The starting design is a 70-residue minibinder that rests its first and third helices against the tail assembly chaperone E/41/14-like protein of Camelimonas lactis. Every structure and binding outcome here comes from computation, not experiment.

Target sequence: MNSVTLSKPVTVSGQTYTTLTLREPKARDLLAGDHVTGETRKSYALMASLCDVELAVIEELALPDLQAVSEAFAAAMGNGQPPAGAGASQ

Starting binder sequence: NEIAEIFAGLFRLRAQLAAMKKNDKKMKKKIKKPYKKYKKQVKKLKKQGGYEIQIKFLESLLKSVEKRLN

Predicted structure:
């Protein structure tokens, strides 16, 4: 399950979020953290990328909601790209 | 799913380390054992091939946990 209903909605830039839906990861999502310092903030940037929201949305989550989003993120990462065969071309 | 379990576990360990008091050696010892287990699992997955995106992020997450343990 890749959707999280927030126990405490967050409002960022005039937009209120009550549910976050995480898609499966793509290679470009790793780039979300390139301009962010700190391993914790990089992990939040990746979560935000999978939710298609601003980083601030993740930063403003109540801690129980952050935990739920982290679990949904973990599930999405587990359902992502299937194993490439050993010795993939090029 | 093994990848999902490793991610969830490492996030949980990092949260525990962030919540602990500075220099809580007892808590660090409790976290070190599962940290080493996840590190071994990531190494095994890396040798199998595939999941390159997930493994790169898992390695970064492992480093963030390791810094707080040491």
């Amino acid at each position: 399950m890749n959707s999280v209903t927030l126990s405490k909605p967050v409002t960022v830039s005039g937009q209120t979020y009550t549910t976050l839906t995480l898609r499966e990861p793509k290679a470009r999502d790793l780039l979300a953290g390139d301009h962010v310092t700190g391993e914790t903030r990089k992990s939040y940037a990746l979560m935000a990328s999978l939710c298609d929201v601003e980083l601030a949305v993740i930063e403003e989550l109540a801690l129980p909601d952050l935990q739920a989003v982290s679990e949904a993120f973990a599930a999405a990462m587990g359902n992502g790209q299937p194993p490439a065969g050993a010795g993939a071309s090029q | 799913n093994e990848i999902a379990e490793i991610f969830a576990g490492l996030f949980r360990l990092r949260a525990q380390l962030a919540a602990m008091k500075k220099n809580d050696k007892k808590m660090k010892k409790k976290i070190k054992k599962p940290y080493k287990k996840y590190k071994k699992q990531v190494k095994k997955l890396k040798k199998q091939g595939g999941y390159e995106i997930q493994i790169k992020f898992l390695e970064s997450l492992l480093k963030s946990v390791e810094k707080r343990l040491n």

The middle of the interface is hydrophobic. From helix 1, binder F7 lies against target F73, A74 and M77, and binder F11 against target M47, S70 and F73. From helix 3, binder F57 meets target L30, L46, F73 and M77, while binder I53 covers target K26, A27 and L30. Around this core, hydrogen bonds link binder R14 to target S43, binder S60 to target E39, and binder N1 and Q54 to the backbone of target G78 and M77, respectively.

Each variant is made from, and compared with, the best design so far, called the baseline. Edits always name binder residues.

What happens when F57T and S60K are made together in helix 3?

Prediction: Binding is reduced. In the baseline, F57 sits in the hydrophobic core and S60 hydrogen-bonds to target E39. The variant cannot be placed reliably on the target, so its contacts are unknown. A small, polar threonine probably replaces the ring poorly, but the lysine may share the blame. Both edits are dropped.

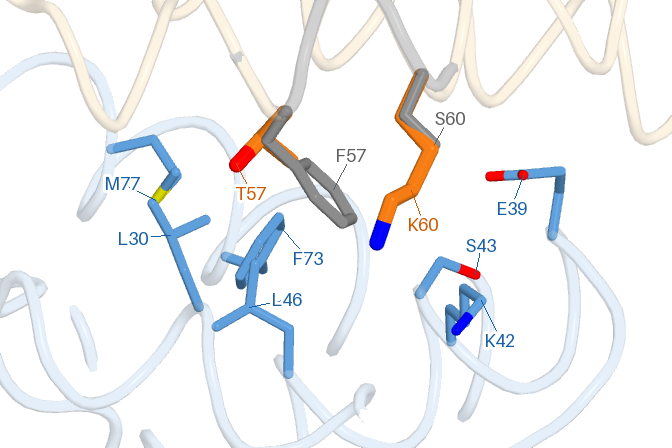
F57T and S60K laid onto the earlier design's pose, with old side chains gray, new ones orange and target residues, including L30, E39, L46 and F73, blue. Throughout, dashed lines are the polar contacts of just the one model drawn; the text goes by what most predictions agree on, which may be fewer bonds.

How does F57M fare on its own?

Prediction: Binding is essentially unchanged. Methionine keeps the contacts with target L46, F73 and M77 and trades target L30 for S43, while binder K63 comes to rest on target E39. A long, flexible hydrophobic chain appears able to stand in for the ring. The baseline keeps F57.

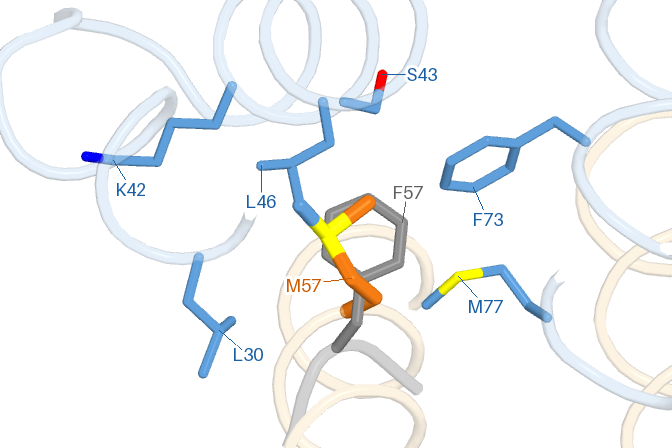
F57M among target L30, S43, L46, F73 and M77.

What about Y51M, in the loop before helix 3, with I53N in the helix itself?

Prediction: The pair reduces binding. Binder Y51 normally leans on target Q81, and binder I53 on target K26, A27 and L30; the variant yields no trustworthy arrangement to compare. Polar asparagine may suit that largely nonpolar contact poorly, though its effect cannot be separated from the loss of tyrosine. Neither edit is kept.

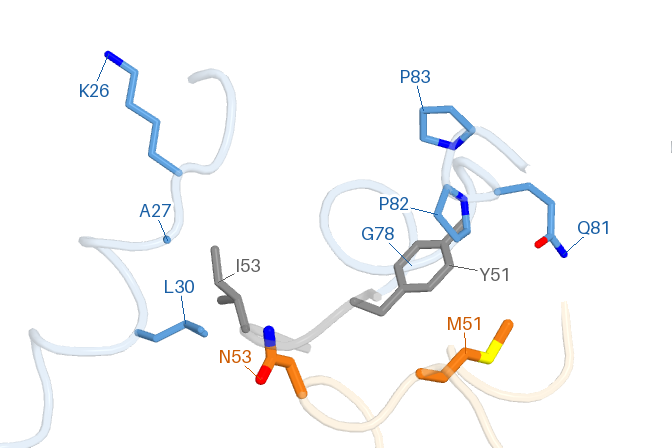
Y51M and I53N with target K26, A27, L30 and Q81.

What does A4R do near the start of helix 1?

Prediction: Binding is improved. Alanine only grazes target A74, A75 and G78, whereas arginine settles against A74 and A75. No salt bridge appears, so the likely benefit is reach, with the long side chain covering a surface of small target residues. A4R enters the baseline.

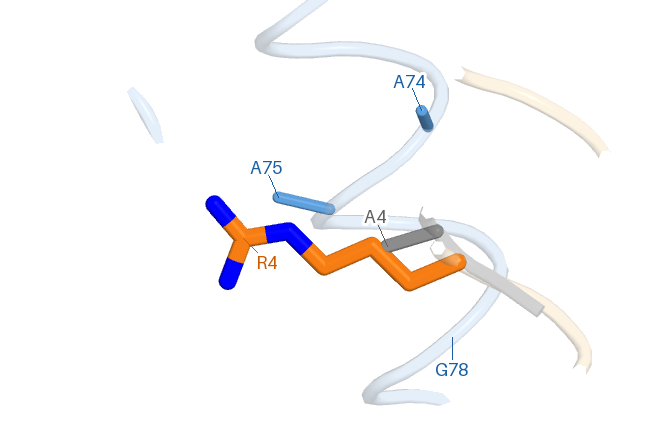
A4R beside target A74, A75 and G78.

What if helix 1 then takes R4K and A8K?

Prediction: There is little change in binding. Binder K4 covers target A74 and A75 as arginine does, which fits the idea that length matters here. Binder A8 skims target E71 and A74, and its lysine replacement only brushes A74. The baseline retains R4 and A8.

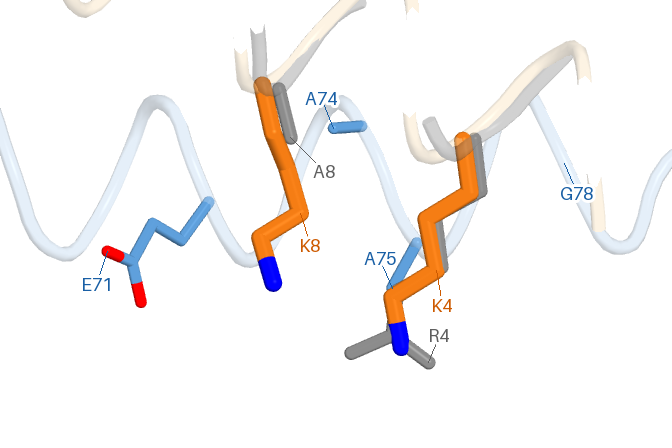
R4K and A8K near target E71, A74, A75 and G78.

How does the design respond to S60I in helix 3?

Prediction: This edit improves binding. Serine's hydrogen bond to target E39 gives way to isoleucine lying against target K42. Lysine has a long hydrocarbon stem, and covering it may be worth more than a hydrogen bond for which water can compete. S60I is carried forward.

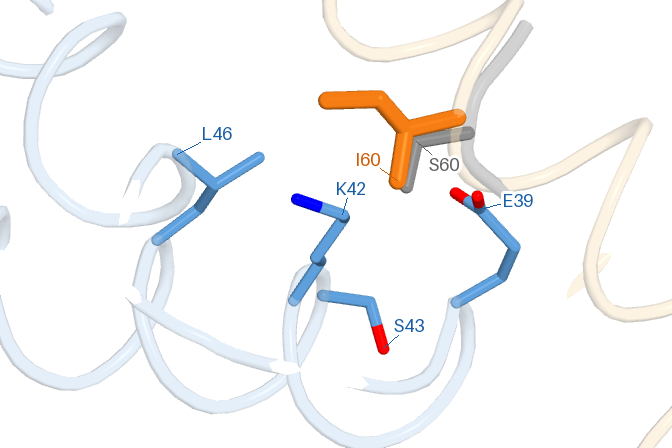
S60I with target E39, K42, S43 and L46.

What comes of combining F11Q in helix 1 with F57V in helix 3?

Prediction: Binding is greatly reduced. In the baseline, binder F11 contacts target M47, S70 and F73, and binder F57 contacts target D29, L30, L46, F73 and M77. No dependable bound structure emerges for the variant. Replacing one ring with a polar chain and the other with a short one plausibly hollows out the core, but the share of each is unknown. Both are discarded.

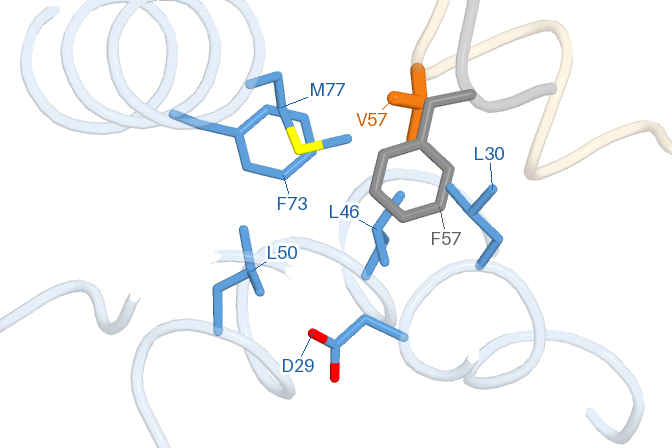
F57V among target D29, L30, L46, F73 and M77.

And if F57M is paired with N1S at the binder's N-terminus?

Prediction: Together they improve binding. Binder M57 keeps the ring's contacts with target D29, L30, L46 and M77, but not F73. Binder S1 loses asparagine's hydrogen bond to target G78 and scarcely reaches that residue, and binder Y51 leaves target Q81. These losses do not explain the gain. F57M alone is neutral on an earlier baseline and N1S is never tried alone, so the credit stays with the pair. Both join the baseline.

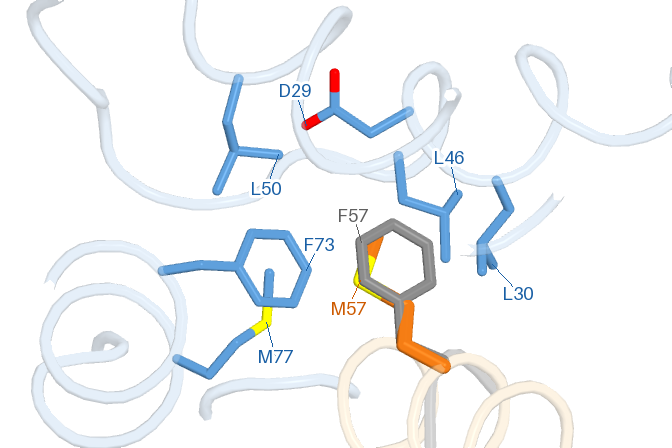
F57M surrounded by target D29, L30, L46, F73 and M77.

What is the effect of Q54A in helix 3?

Prediction: Binding is reduced. Glutamine both rests on target M77 and hydrogen-bonds to its backbone. Alanine's methyl group cannot form that bond and hardly reaches the residue, so the edit probably removes an anchor beside the core. Q54 stays.

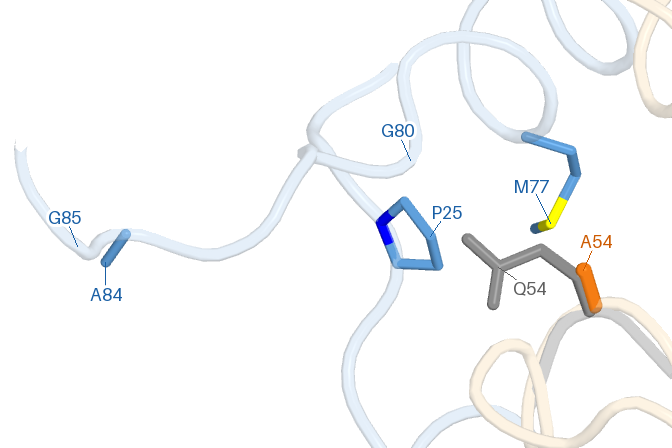
Q54A near target P25, M77 and G80.

What follows from K63R, farther along helix 3?

Prediction: Binding stays about the same. Lysine already lies against target E39, and arginine keeps that contact while adding a salt bridge. Pairing charges costs them some of their contact with water, which may cancel the benefit. The edit is not adopted.

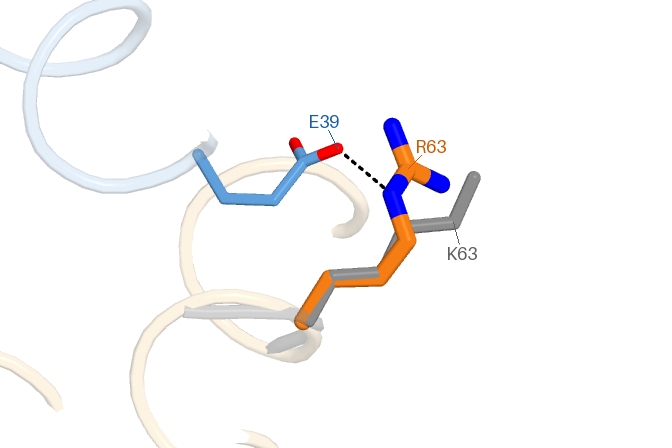
K63R next to target E39.

How does I3V play out in helix 1?

Prediction: It leaves binding much as it is. Valine is one carbon shorter than isoleucine but still meets target M77 and G78, so either branched hydrophobic side chain seems adequate. The baseline keeps I3.

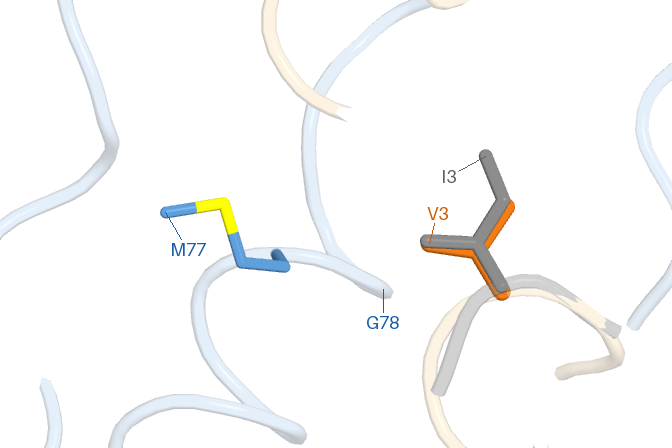
I3V beside target M77 and G78.

What does I53L do in helix 3?

Prediction: Binding is effectively unchanged. Leucine preserves isoleucine's contacts with target K26, A27 and L30 and also reaches target P25. The two side chains match in size and are both nonpolar, and the extra contact apparently counts for little by itself. The baseline is left as it is.

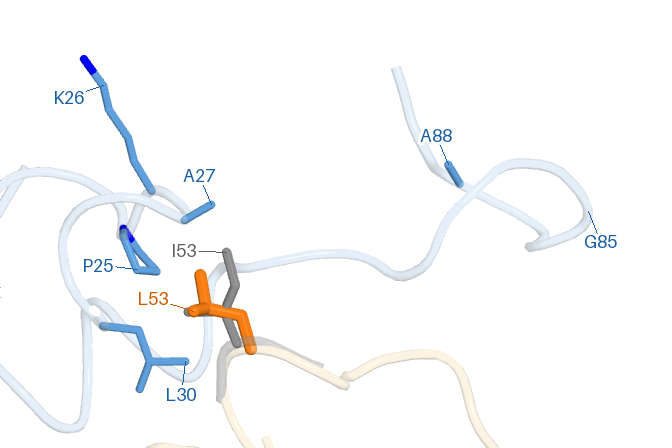
I53L with target P25, K26, A27 and L30.

What if I53L comes with L61V in the same helix?

Prediction: Binding is improved by the combination. Binder L53 again adds target P25. Binder L61 has no lasting contact with the target, and V61 only grazes target S43. Elsewhere, binder I3 and Y51 both gain contact with target Q81. Since I53L alone is neutral on this same baseline, L61V makes the difference, either by itself or in concert with L53. The smaller side chain may subtly alter how the helices sit. Both edits are carried forward.

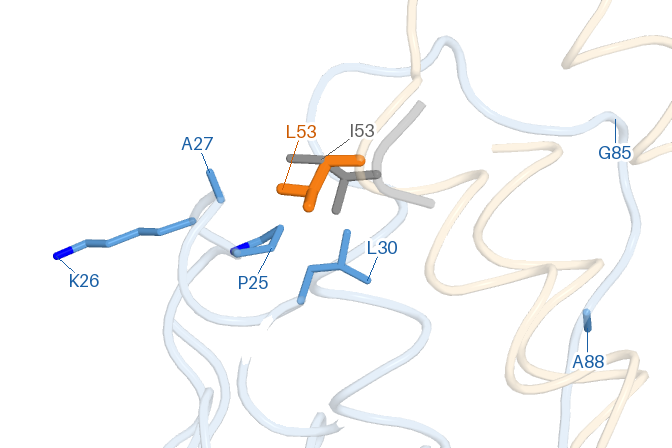
I53L alongside target P25, K26, A27 and L30.

How do F7W in helix 1 and S64H in helix 3 fare together?

Prediction: Binding is sharply reduced. In the baseline, binder F7 fits against target F73, A74 and M77, and binder S64 against target E39. The variant's position on the target is too uncertain to give contacts. Both replacements are bulkier, so crowding at either site is a reasonable guess. Neither is retained.

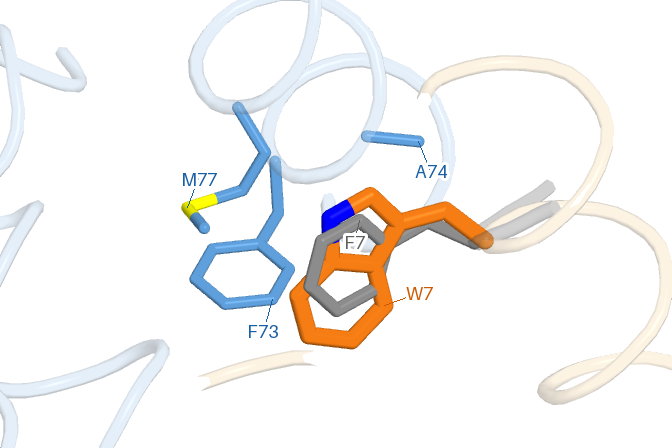
F7W facing target F73, A74 and M77.

What about K21P and K22P, in the loop after helix 1?

Prediction: Binding shows no real change. Neither the lysines nor the prolines make persistent contact with the target, which is probably why removing charge and restricting the backbone here matter so little. The lysines remain.

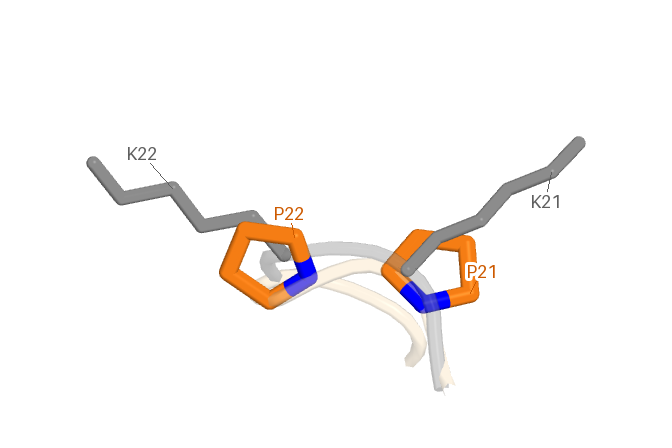
K21P and K22P, with no target residue close enough to be drawn.

What happens with A15I in helix 1?

Prediction: The edit reduces binding. Alanine has no regular partner on the target, while isoleucine reaches target Q67, and binder I3 loses its contact with target Q81. A bulky nonpolar group against a polar glutamine may nudge the helix out of place, although the contacts do not establish this. A15 is kept.

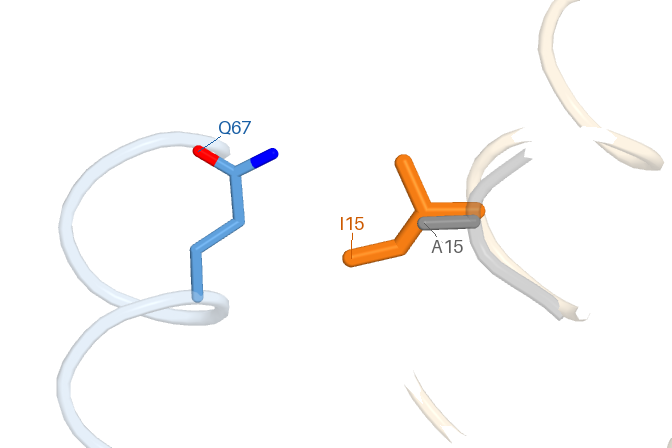
A15I next to target Q67.

What is the result of I3A in helix 1 plus Q54R in helix 3?

Prediction: Binding is reduced. Binder I3 touches target M77, G78 and Q81 and hydrogen-bonds to Q81 through its backbone, whereas alanine has only a faint contact with M77. Binder R54 preserves glutamine's contact and hydrogen bond with target M77, reaches target P25 and forms a salt bridge with target E24. The loss at position 3 may outweigh these additions, or arginine may carry a cost of its own. Both edits are set aside.

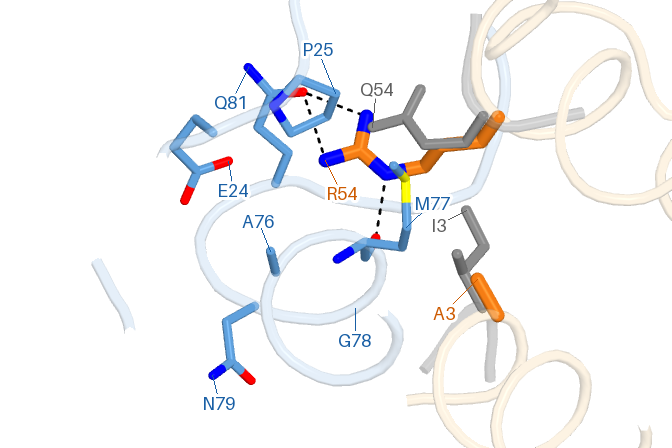
I3A and Q54R with target E24, P25, M77, G78 and Q81.

How does S64T, late in helix 3, affect the design?

Prediction: It reduces binding by a large margin. Threonine keeps serine's contact with target E39 and adds target T40, while binder I3 parts from target Q81. These changes alone do not account for so large an effect. One possibility is that a branched side chain has too little room here and shifts the binder. S64 stays.

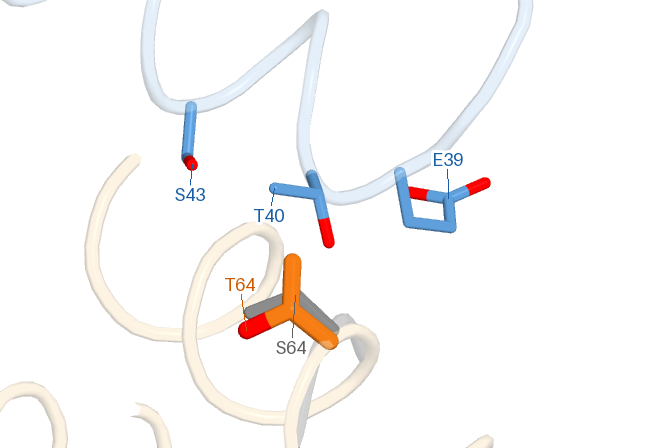
S64T near target E39, T40 and S43.

What if I3V is combined with E5P at the start of helix 1?

Prediction: Binding is roughly unchanged. Binder V3 holds on to target M77 but gives up isoleucine's contacts with target G78 and Q81, including the hydrogen bond. Binder position 5 does not engage the target steadily either way, and proline is often tolerated near a helix's first turn. The link from position 3 to target Q81 thus looks dispensable, and its loss is unlikely to be the whole explanation for A15I or S64T. Neither edit is taken up.

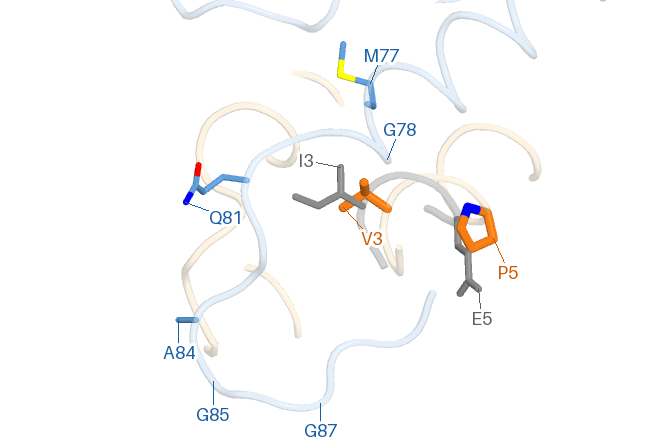
I3V and E5P near target M77, G78 and Q81.

The best design overall carries N1S, A4R, I53L, F57M, S60I and L61V. Its predicted binding is greatly improved over the start, and its interface is modelled with confidence.

Final binder sequence: SEIREIFAGLFRLRAQLAAMKKNDKKMKKKIKKPYKKYKKQVKKLKKQGGYELQIKMLEIVLKSVEKRLN

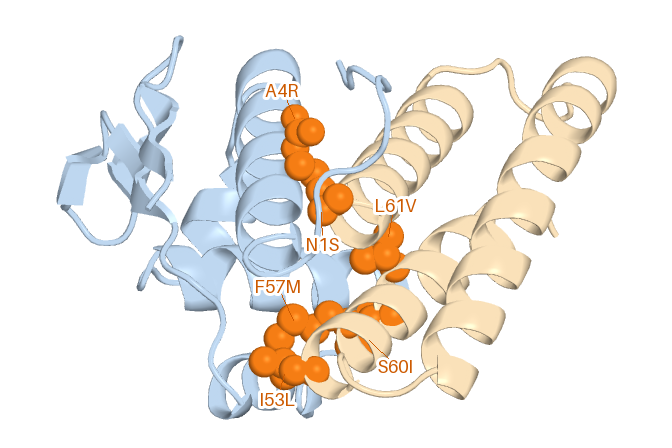
The whole final complex, with the target pale blue, the binder pale orange and the side chains that differ from the start as orange spheres.

What does this target want from a binder?

The predictions favor hydrophobic cover over target L30, L46, M47, F73 and M77, supplied by binder F7 and F11 on helix 1 and positions 53 and 57 on helix 3. Position 57 accepts phenylalanine or methionine, and position 53 isoleucine or leucine. Beside this core, they favor glutamine at binder position 54, bonded to the backbone of target M77, and isoleucine over serine at 60, where it finally rests on target K42, S43 and L46. Binder R14 keeps its hydrogen bond to target S43, though no variant tests it.

At the rim, the predictions prefer a long side chain, arginine or lysine, at binder position 4, and accept isoleucine or valine at 3. Valine at 61 helps in the company of L53 despite hardly meeting the target, while positions 15 and 64 do best as the small alanine and serine.

The clearest edits to avoid are S64T, A15I and Q54A, each of which lowers predicted binding alone. Smaller or polar replacements in the core, apart from methionine at 57, also look risky, as does tryptophan at 7, though that evidence comes from paired edits. Added salt bridges bring no predicted gain in the variants that form them, so the better guide appears to be a close nonpolar fit, with side chains sized to the room available.